# Editing a nanobody against a DUF952 protein

The target is a DUF952 domain-containing protein from Anaerolineae.

Target sequence: MNIYHIVTAGTWREALEYGTYNADTLKNEGFIHCCTLTQIAGVKEMWFKGISDLLQLEIDPQLLSSDLKYEDSHQTGELFPHIYGPLNLDAVIKVTVCE

Starting nanobody, numbered sequentially along the chain: EVQLVESGGGLVQAGDSLRLSCTASGRTVSRHFVAWFRQAPGKEREFVSVIFESLGFTDYADSVRGRFSISADSAKNTVYLQMNSLKPEDTAVYYCAVRPGSTPGPVPDESNYDHWGQGTQVTVSS

Structure prediction before any mutation:
């Protein structure tokens, strides 16, 4: 089951130039926040409302080089996928513009 | 089992154009970083251009930006380098290279590429 990550276009371009994506949360929390297909709309509404230039990354977990864990870090009663390490770019199978 | 075959090199005059091709087997070019590097006589090999076609990414060394254009044809598993407005300083052996899917690190760094073609000679006379 594919997982998703929301990122600004500028941050994504920097990741492409560097060769891996290293979200700021890797330093602060130790992992990259992702969501499932059914969780995307809620994540956009709660955390990204009013932000322009957003991209949605579709990620194949079978291609990840970092560990993937499903956790409830915000005590919502719902598990979210977390990538514990850098995101290798060949695991990103689709990039779409968020509306 | 990953193989890269370059073609399209030759002798041209300054101001001419030339198109290089790199056809791969054993690795899908559209889902990997594929780069061109070049090495002039007596110089170190240098980055020229890179593409990650499925992610819509291209980049260029400053010395070729605006003159060279990289593209891919995923159906042929082939990457192209269109070289316009060629200068004598573009004279070099051009190599295509592909990066392993899981390798982190800077894209222009040749040490991050694990398979290389044999190279194709481009000679630009004044």
């Amino acid at each position: 089951m594919n997982i998703y990550h929301i990122v600004t276009a500028g941050t994504w371009r920097e990741a492409l130039e560097y060769g891996t994506y290293n979200a700021d949360t890797l330093k602060n929390e130790g992992f990259i926040h992702c969501c499932t297909l059914t969780q995307i709309a809620g994540v956009k509404e709660m955390w990204f409302k009013g932000i322009s230039d957003l991209l949605q990354l579709e990620i194949d977990p079978q291609l990840l080089s970092s560990d993937l864990k499903y956790e409830d870090s915000h005590q919502t009663g719902e598990l979210f996928p977390h990538i514990y390490g850098p995101l290798n770019l060949d695991a990103v199978i689709k990039v779409t513009v968020c509306e | 089992e990953v193989q890269l075959v370059e073609s399209g090199g030759g002798l041209v005059q300054a101001g001419d154009s030339l198109r290089l091709s790199c056809t791969a087997s054993g690795r899908t070019v559209s889902r990997h970083f594929v780069a061109w590097f070049r090495q002039a006589p007596g110089k170190e090999r240098e980055f020229v251009s890179v593409i990650f076609e499925s992610l819509g990414f291209t980049d260029y060394a400053d010395s070729v930006r605006g003159r060279f254009s990289i593209s891919a044809d995923s159906a042929k598993n082939t990457v192209y380098l269109q070289m316009n407005s060629l200068k004598p300083e573009d004279t070099a052996v051009y190599y295509c290279a592909v990066r392993p899917g899981s390798t982190p690190g800077p894209v222009p760094d040749e040490s991050n590429y694990d398979h290389w073609g044999q190279g194709t000679q481009v000679t630009v006379s004044s």

All structures and binding effects described here, however believable, are computed rather than measured.

## Trial 1: F33→S

Binder F33, in CDR1, rests against target G19 and L89. The edit F33→S exchanges its ring for a small polar group, and predicted affinity falls sharply. The variant has no reliable binding position, which suggests that the ring supplies nonpolar contact that serine cannot replace. The starting design remains the parent sequence.

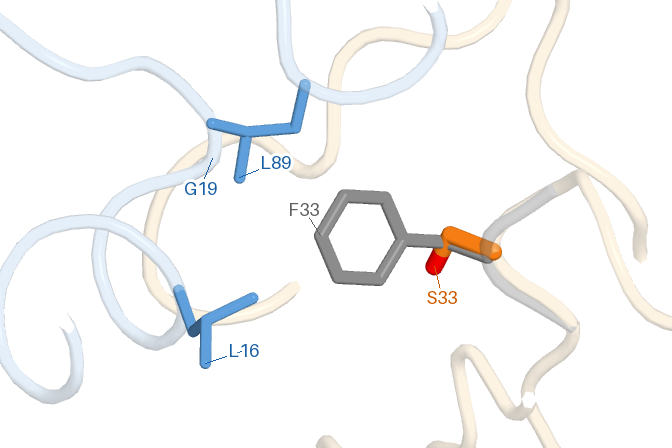
F33→S is overlaid on the parent's pose near target L16, G19 and L89, with the old side chain gray, the new one orange and target residues blue. Dashes in these pictures mark polar contacts in a single prediction; the text follows the consensus of the predictions, so the two can differ.

## Trial 2: L55→V

The edit L55→V shortens a CDR2 side chain that meets a hydrophobic cluster of target W12, L16 and V92. It is strongly disfavored by the calculation, which cannot place the binder with confidence. Valine is also nonpolar, but it branches closer to the backbone and probably fails to reach across the cluster.

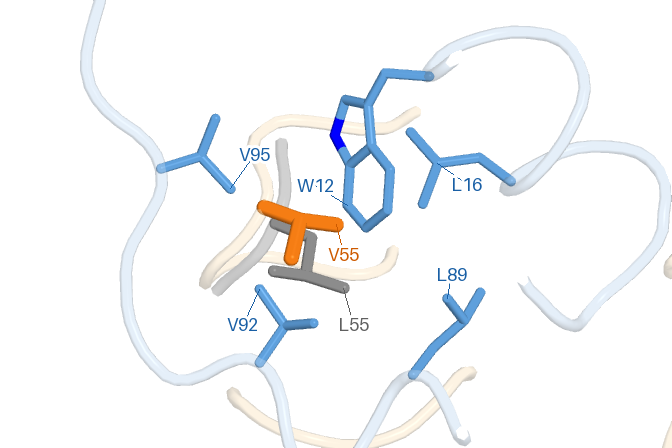
L55→V is shown with target W12, L16, L89, V92 and V95.

## Trial 3: V107→D

In CDR3, binder V107 only grazes the target stretch from L16 to G19. With V107→D, the design comes out far behind in the prediction. No dependable pose emerges. Aspartate may be repelled by target E17, and losing valine's nonpolar bulk may be costly in itself.

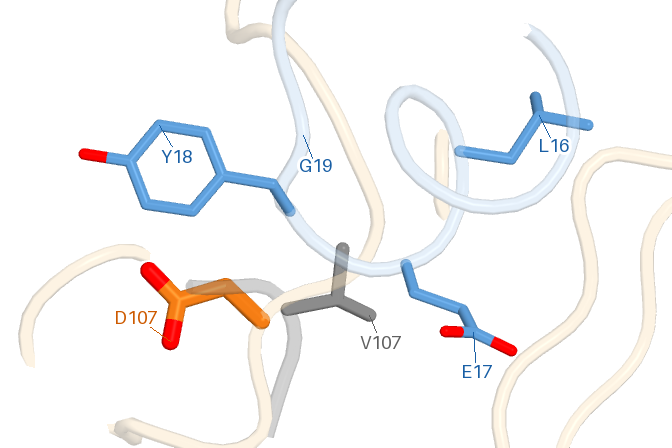
V107→D is overlaid on the parent's pose beside target L16, E17, Y18 and G19.

## Trial 4: F57→Y and G101→D

F57→Y adds a hydroxyl to a CDR2 ring lying against target L16 and E17. G101→D adds an acid in CDR3, where glycine brushes target N88 and D90. The pair ranks lower than the parent sequence, and its binding position is uncertain. Repulsion from target D90 or a poorly accommodated hydroxyl could be responsible, but the two effects cannot be separated.

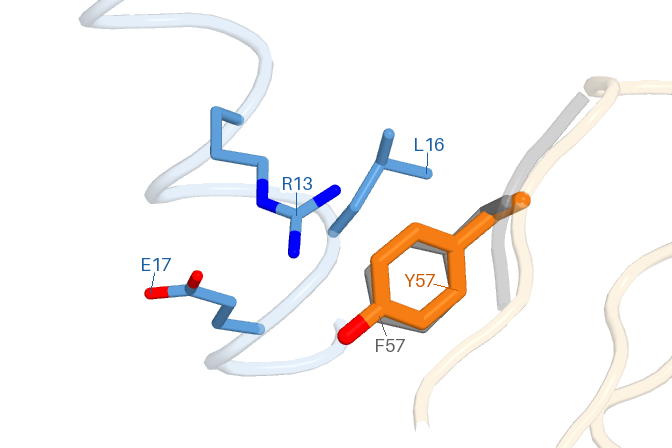
F57→Y appears beside target R13, L16 and E17.

## Trial 5: E53→D and G101→R

E53→D shortens a CDR2 acid with no stable target contact, while G101→R places a long, positive side chain near target N88 and D90. Predicted affinity rises, and both edits enter the parent sequence.

Binder R101 lies against target D90, forms a salt bridge with it and hydrogen-bonds to the backbone of target L63. Elsewhere in CDR3, S102 gains a hydrogen bond to target S65, P104 settles against target Y18, and R99 moves its hydrogen bond from the backbone of target G19 to that of Y18. Binder D53 makes no lasting contact, so arginine is the likelier contributor, although this trial does not isolate it.

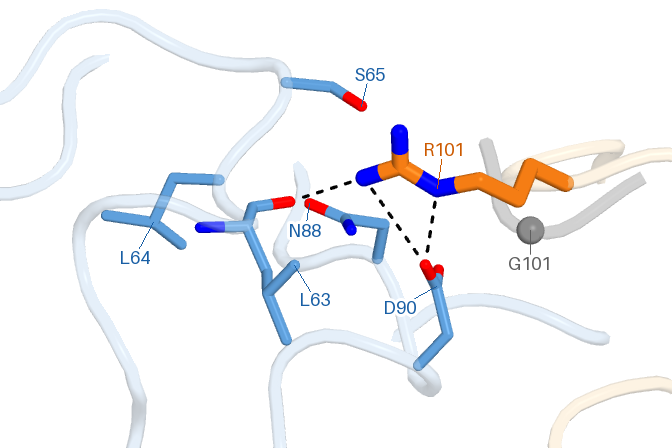
G101→R is shown among target L63, S65, N88 and D90.

## Trial 6: R31→L

Binder R31, in CDR1, hydrogen-bonds to the backbone of target D90. After R31→L, the modelled interface deteriorates badly, leaving no trustworthy pose. Leucine lacks both the reach and the hydrogen-bonding tip of arginine, and either loss could matter.

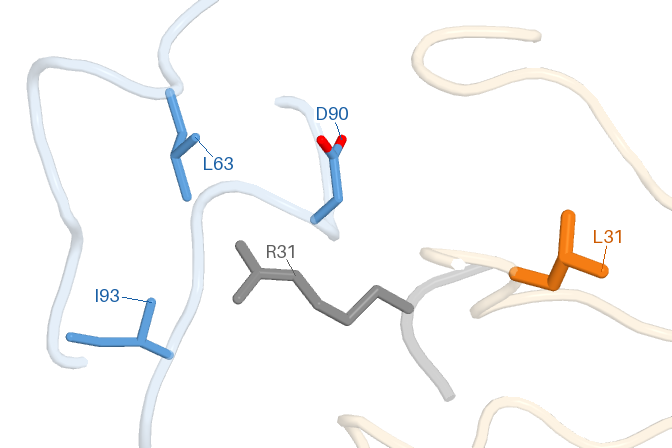
R31→L is overlaid on the parent's pose near target L63, D90 and I93.

## Trial 7: S102→N

S102→N replaces the CDR3 hydroxyl that hydrogen-bonds to target S65 with a larger amide. The calculation favors this edit, and it is carried forward. Binder N102 fits against both target S65 and N88. Broader contact with this polar patch appears to outweigh the hydrogen bond that serine offers.

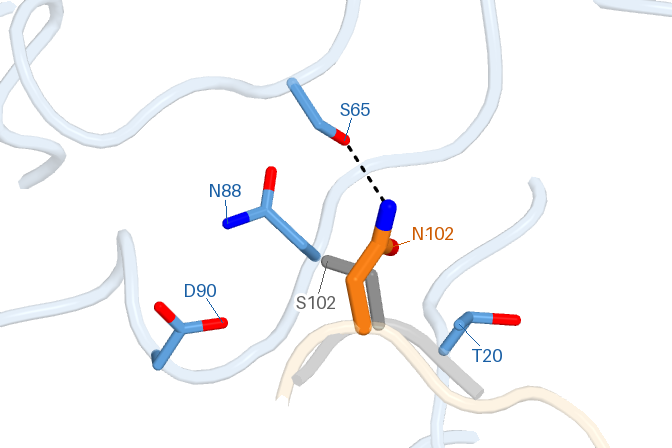
S102→N is drawn with target T20, S65, N88 and D90.

## Trial 8: P108→V

Binder P108, in CDR3, has no consistent contact with the target. The P108→V variant comes out ahead in the prediction and becomes the parent sequence. Valine makes no consistent contact either, so the contacts do not explain the gain. Removing proline's backbone restraint may let the loop settle differently.

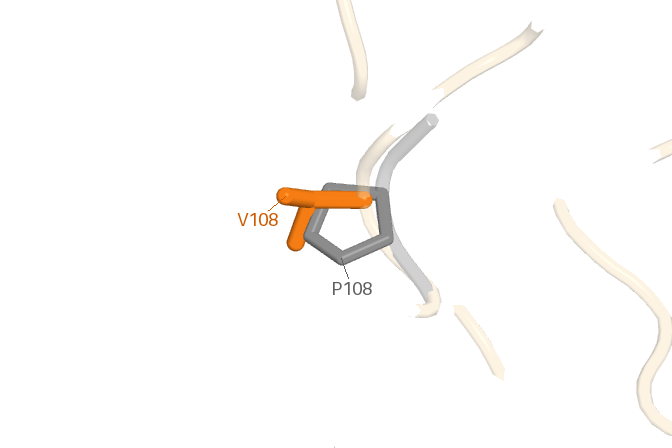
P108→V is shown with no target residue near enough to draw.

## Trial 9: P104→S and N112→S

Two CDR3 positions change together: P104→S, where proline leans on target Y18, and N112→S, where asparagine has no steady partner on the target. The modelled interface improves, and both edits are kept. Binder S104 retains the contact with target Y18 and adds a hydrogen bond to target T20, while binder S112 remains unengaged. The new bond is a plausible cause, but neither edit is tested alone.

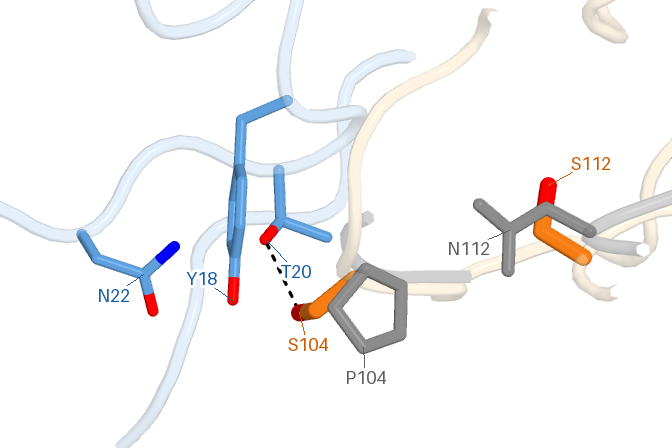
P104→S and N112→S are shown with target Y18, T20 and N22.

## Trial 10: P106→L

Binder P106 also sits against target Y18, and P106→L substitutes a larger, more flexible residue. The variant ranks lower and is set aside. Leucine still contacts target Y18, but the hydrogen bond from binder S104 to target T20 disappears. This proline may hold CDR3 in a shape that aligns its neighbors.

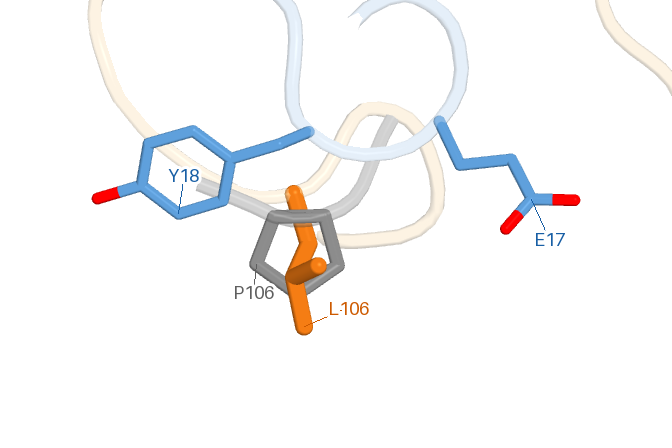
P106→L appears next to target E17 and Y18.

## Trial 11: V107→A

In the current parent sequence, V107 presses against target E17, and their backbones share a hydrogen bond. V107→A trims the side chain to a methyl group. Predicted affinity falls steeply.

Alanine merely skims target E17 and Y18. Binder D59 also loses a salt bridge to target R13, and binder R99 loses its bond to the backbone of target Y18. Alanine has the same backbone groups as valine, so valine's bulk probably helps seat the loop where such bonds can form. That reading also fits the result with aspartate.

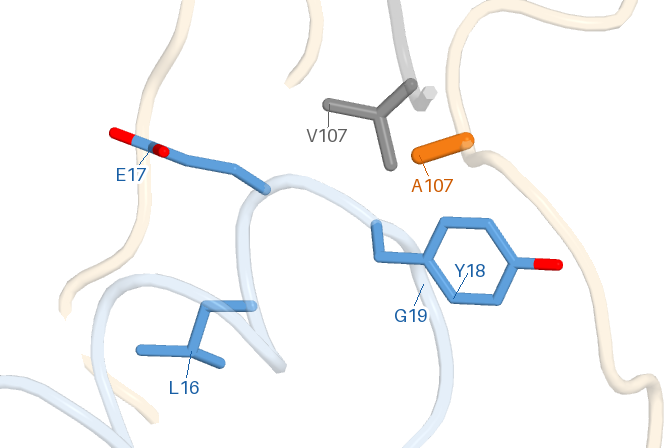
V107→A is shown alongside target L16, E17, Y18 and G19.

## Trial 12: L55→W and T58→E

L55→W enlarges the CDR2 residue now nestled among target W12, L16, L89 and V92. T58→E adds an acid where threonine lightly touches target R13. Together they are heavily disfavored by the calculation, and no convincing pose results. Tryptophan may crowd a site that valine underfills, although the glutamate could share the blame.

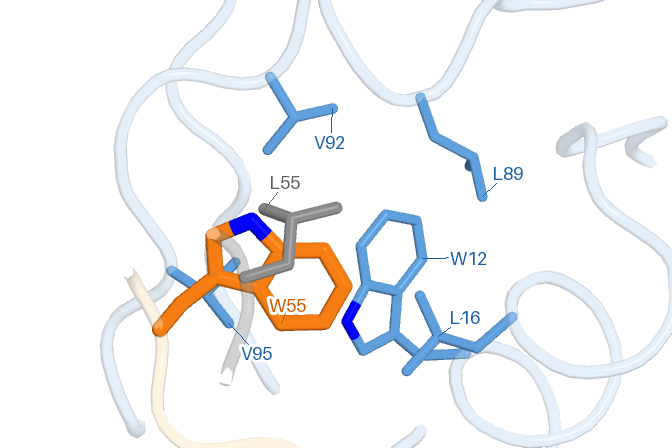
L55→W is drawn among target W12, L16, L89, V92 and V95.

## Trial 13: R101→L

R101→L removes the charged binder group that pairs with target D90 and bonds to the backbone of target L63. The design comes out behind in the prediction. Leucine still lies against target D90 but makes neither polar interaction, and a new hydrogen bond from binder N102 to target S65 does not make up the difference. This single edit supports the idea that arginine contributes more than bulk.

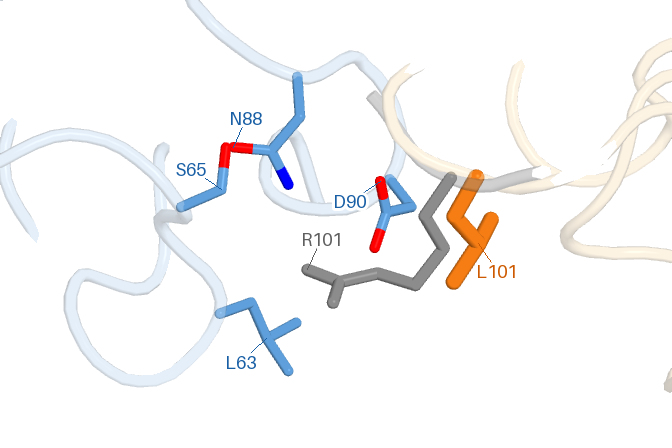
R101→L is shown with target L63, S65, N88 and D90.

## Trial 14: R31→Y

Binder R31 now rests on target L63, and R31→Y puts an aromatic ring in its place. The variant ranks far lower than the parent sequence. Tyrosine makes only glancing contact with target D90, and binder L55 loses its contact with target L89. Taken with the leucine result, this suggests that the position suits arginine's long, flexible, charged side chain.

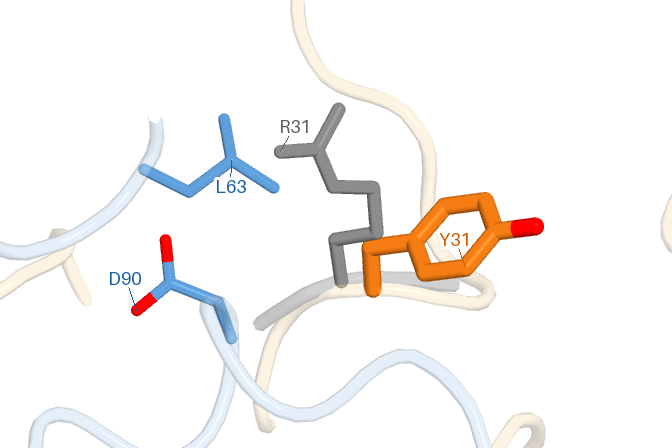
R31→Y appears near target L63 and D90.

## Trial 15: T58→S

T58→S removes a methyl group from the CDR2 residue that just reaches target R13. Predicted affinity is essentially unchanged, and the parent sequence keeps threonine. Serine has no persistent target contact, so the light touch made by threonine probably contributes little.

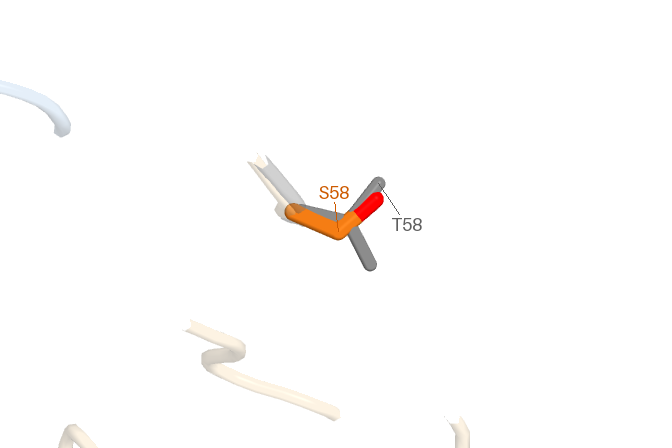
T58→S is shown with no target residue in drawing range.

## Trial 16: F57→L and S104→W

F57→L removes the binder ring spanning target R13, L16 and E17. S104→W puts a bulky ring where serine contacts target Y18 and bonds to target T20. The modelled interface deteriorates severely, and the binder's placement becomes unreliable. Leucine may cover the target helix less well, and tryptophan may not fit in serine's space, but the trial cannot distinguish these causes.

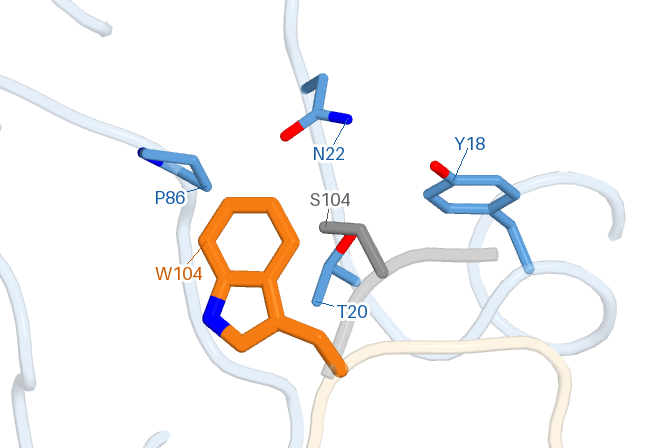
S104→W is drawn with target Y18, T20, N22 and P86.

## Trial 17: R31→Y and G105→H

R31→Y again replaces the arginine lying on target L63. It is joined by G105→H, at a CDR3 glycine whose backbone hydrogen-bonds to that of target Y18. The pair comes out far behind in the prediction, without a well-defined pose. Histidine might obstruct the close approach of the backbones, but R31→Y alone causes a large predicted loss, so the effect of G105→H is unresolved.

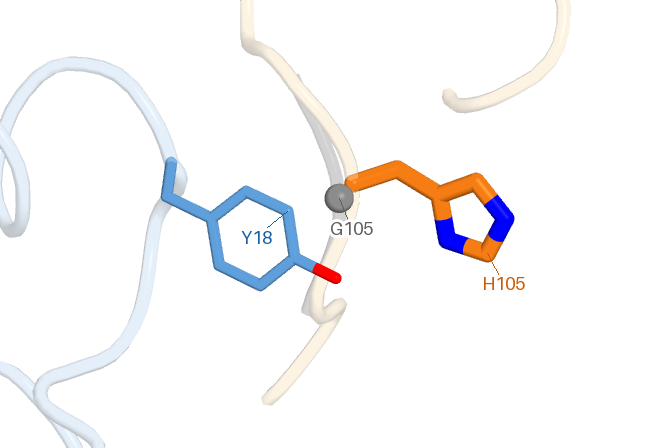
G105→H is shown beside target Y18.

## The resulting design and what the target favors

The best design carries E53→D, G101→R, S102→N, P104→S, P108→V and N112→S. It ranks far higher than the starting nanobody, and its interface is predicted with confidence.

Final sequence: EVQLVESGGGLVQAGDSLRLSCTASGRTVSRHFVAWFRQAPGKEREFVSVIFDSLGFTDYADSVRGRFSISADSAKNTVYLQMNSLKPEDTAVYYCAVRPRNTSGPVVDESSYDHWGQGTQVTVSS

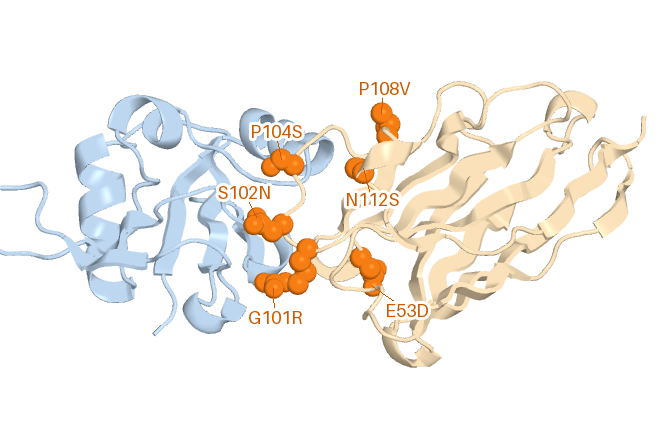
The final complex shows the target in pale blue and the binder in pale orange, with side chains that differ from the start as orange spheres.

The predictions favor a closely fitted hydrophobic core from CDR1 and CDR2. The rings of binder F33, F52 and F57 cover the surface around target L16 and L89, while binder L55 also reaches target W12 and V92. Single edits support a large nonpolar ring at position 33 and leucine's reach at 55. The case for F57 rests on paired edits, and that for F52 on contacts alone.

Around this core, the calculation prefers arginine at binder positions 31 and 101, near target L63 and D90, and asparagine at 102, against target S65 and N88. Along target E17 to T20, the favored CDR3 has a small hydrogen-bonding residue at 104, followed by glycine, proline and valine, with positions 105 and 107 bonding backbone to backbone with the target. Proline is best judged site by site, since it is preferred to leucine at binder position 106 but gives way to valine at 108.

The predictions argue against shrinking binder F33, L55 or V107, replacing R31 or R101 with hydrophobic residues, and placing an acid at 107. With less certainty, because the edits come in pairs, they also discourage an acid at binder position 101 and bulky rings at 55 or 104.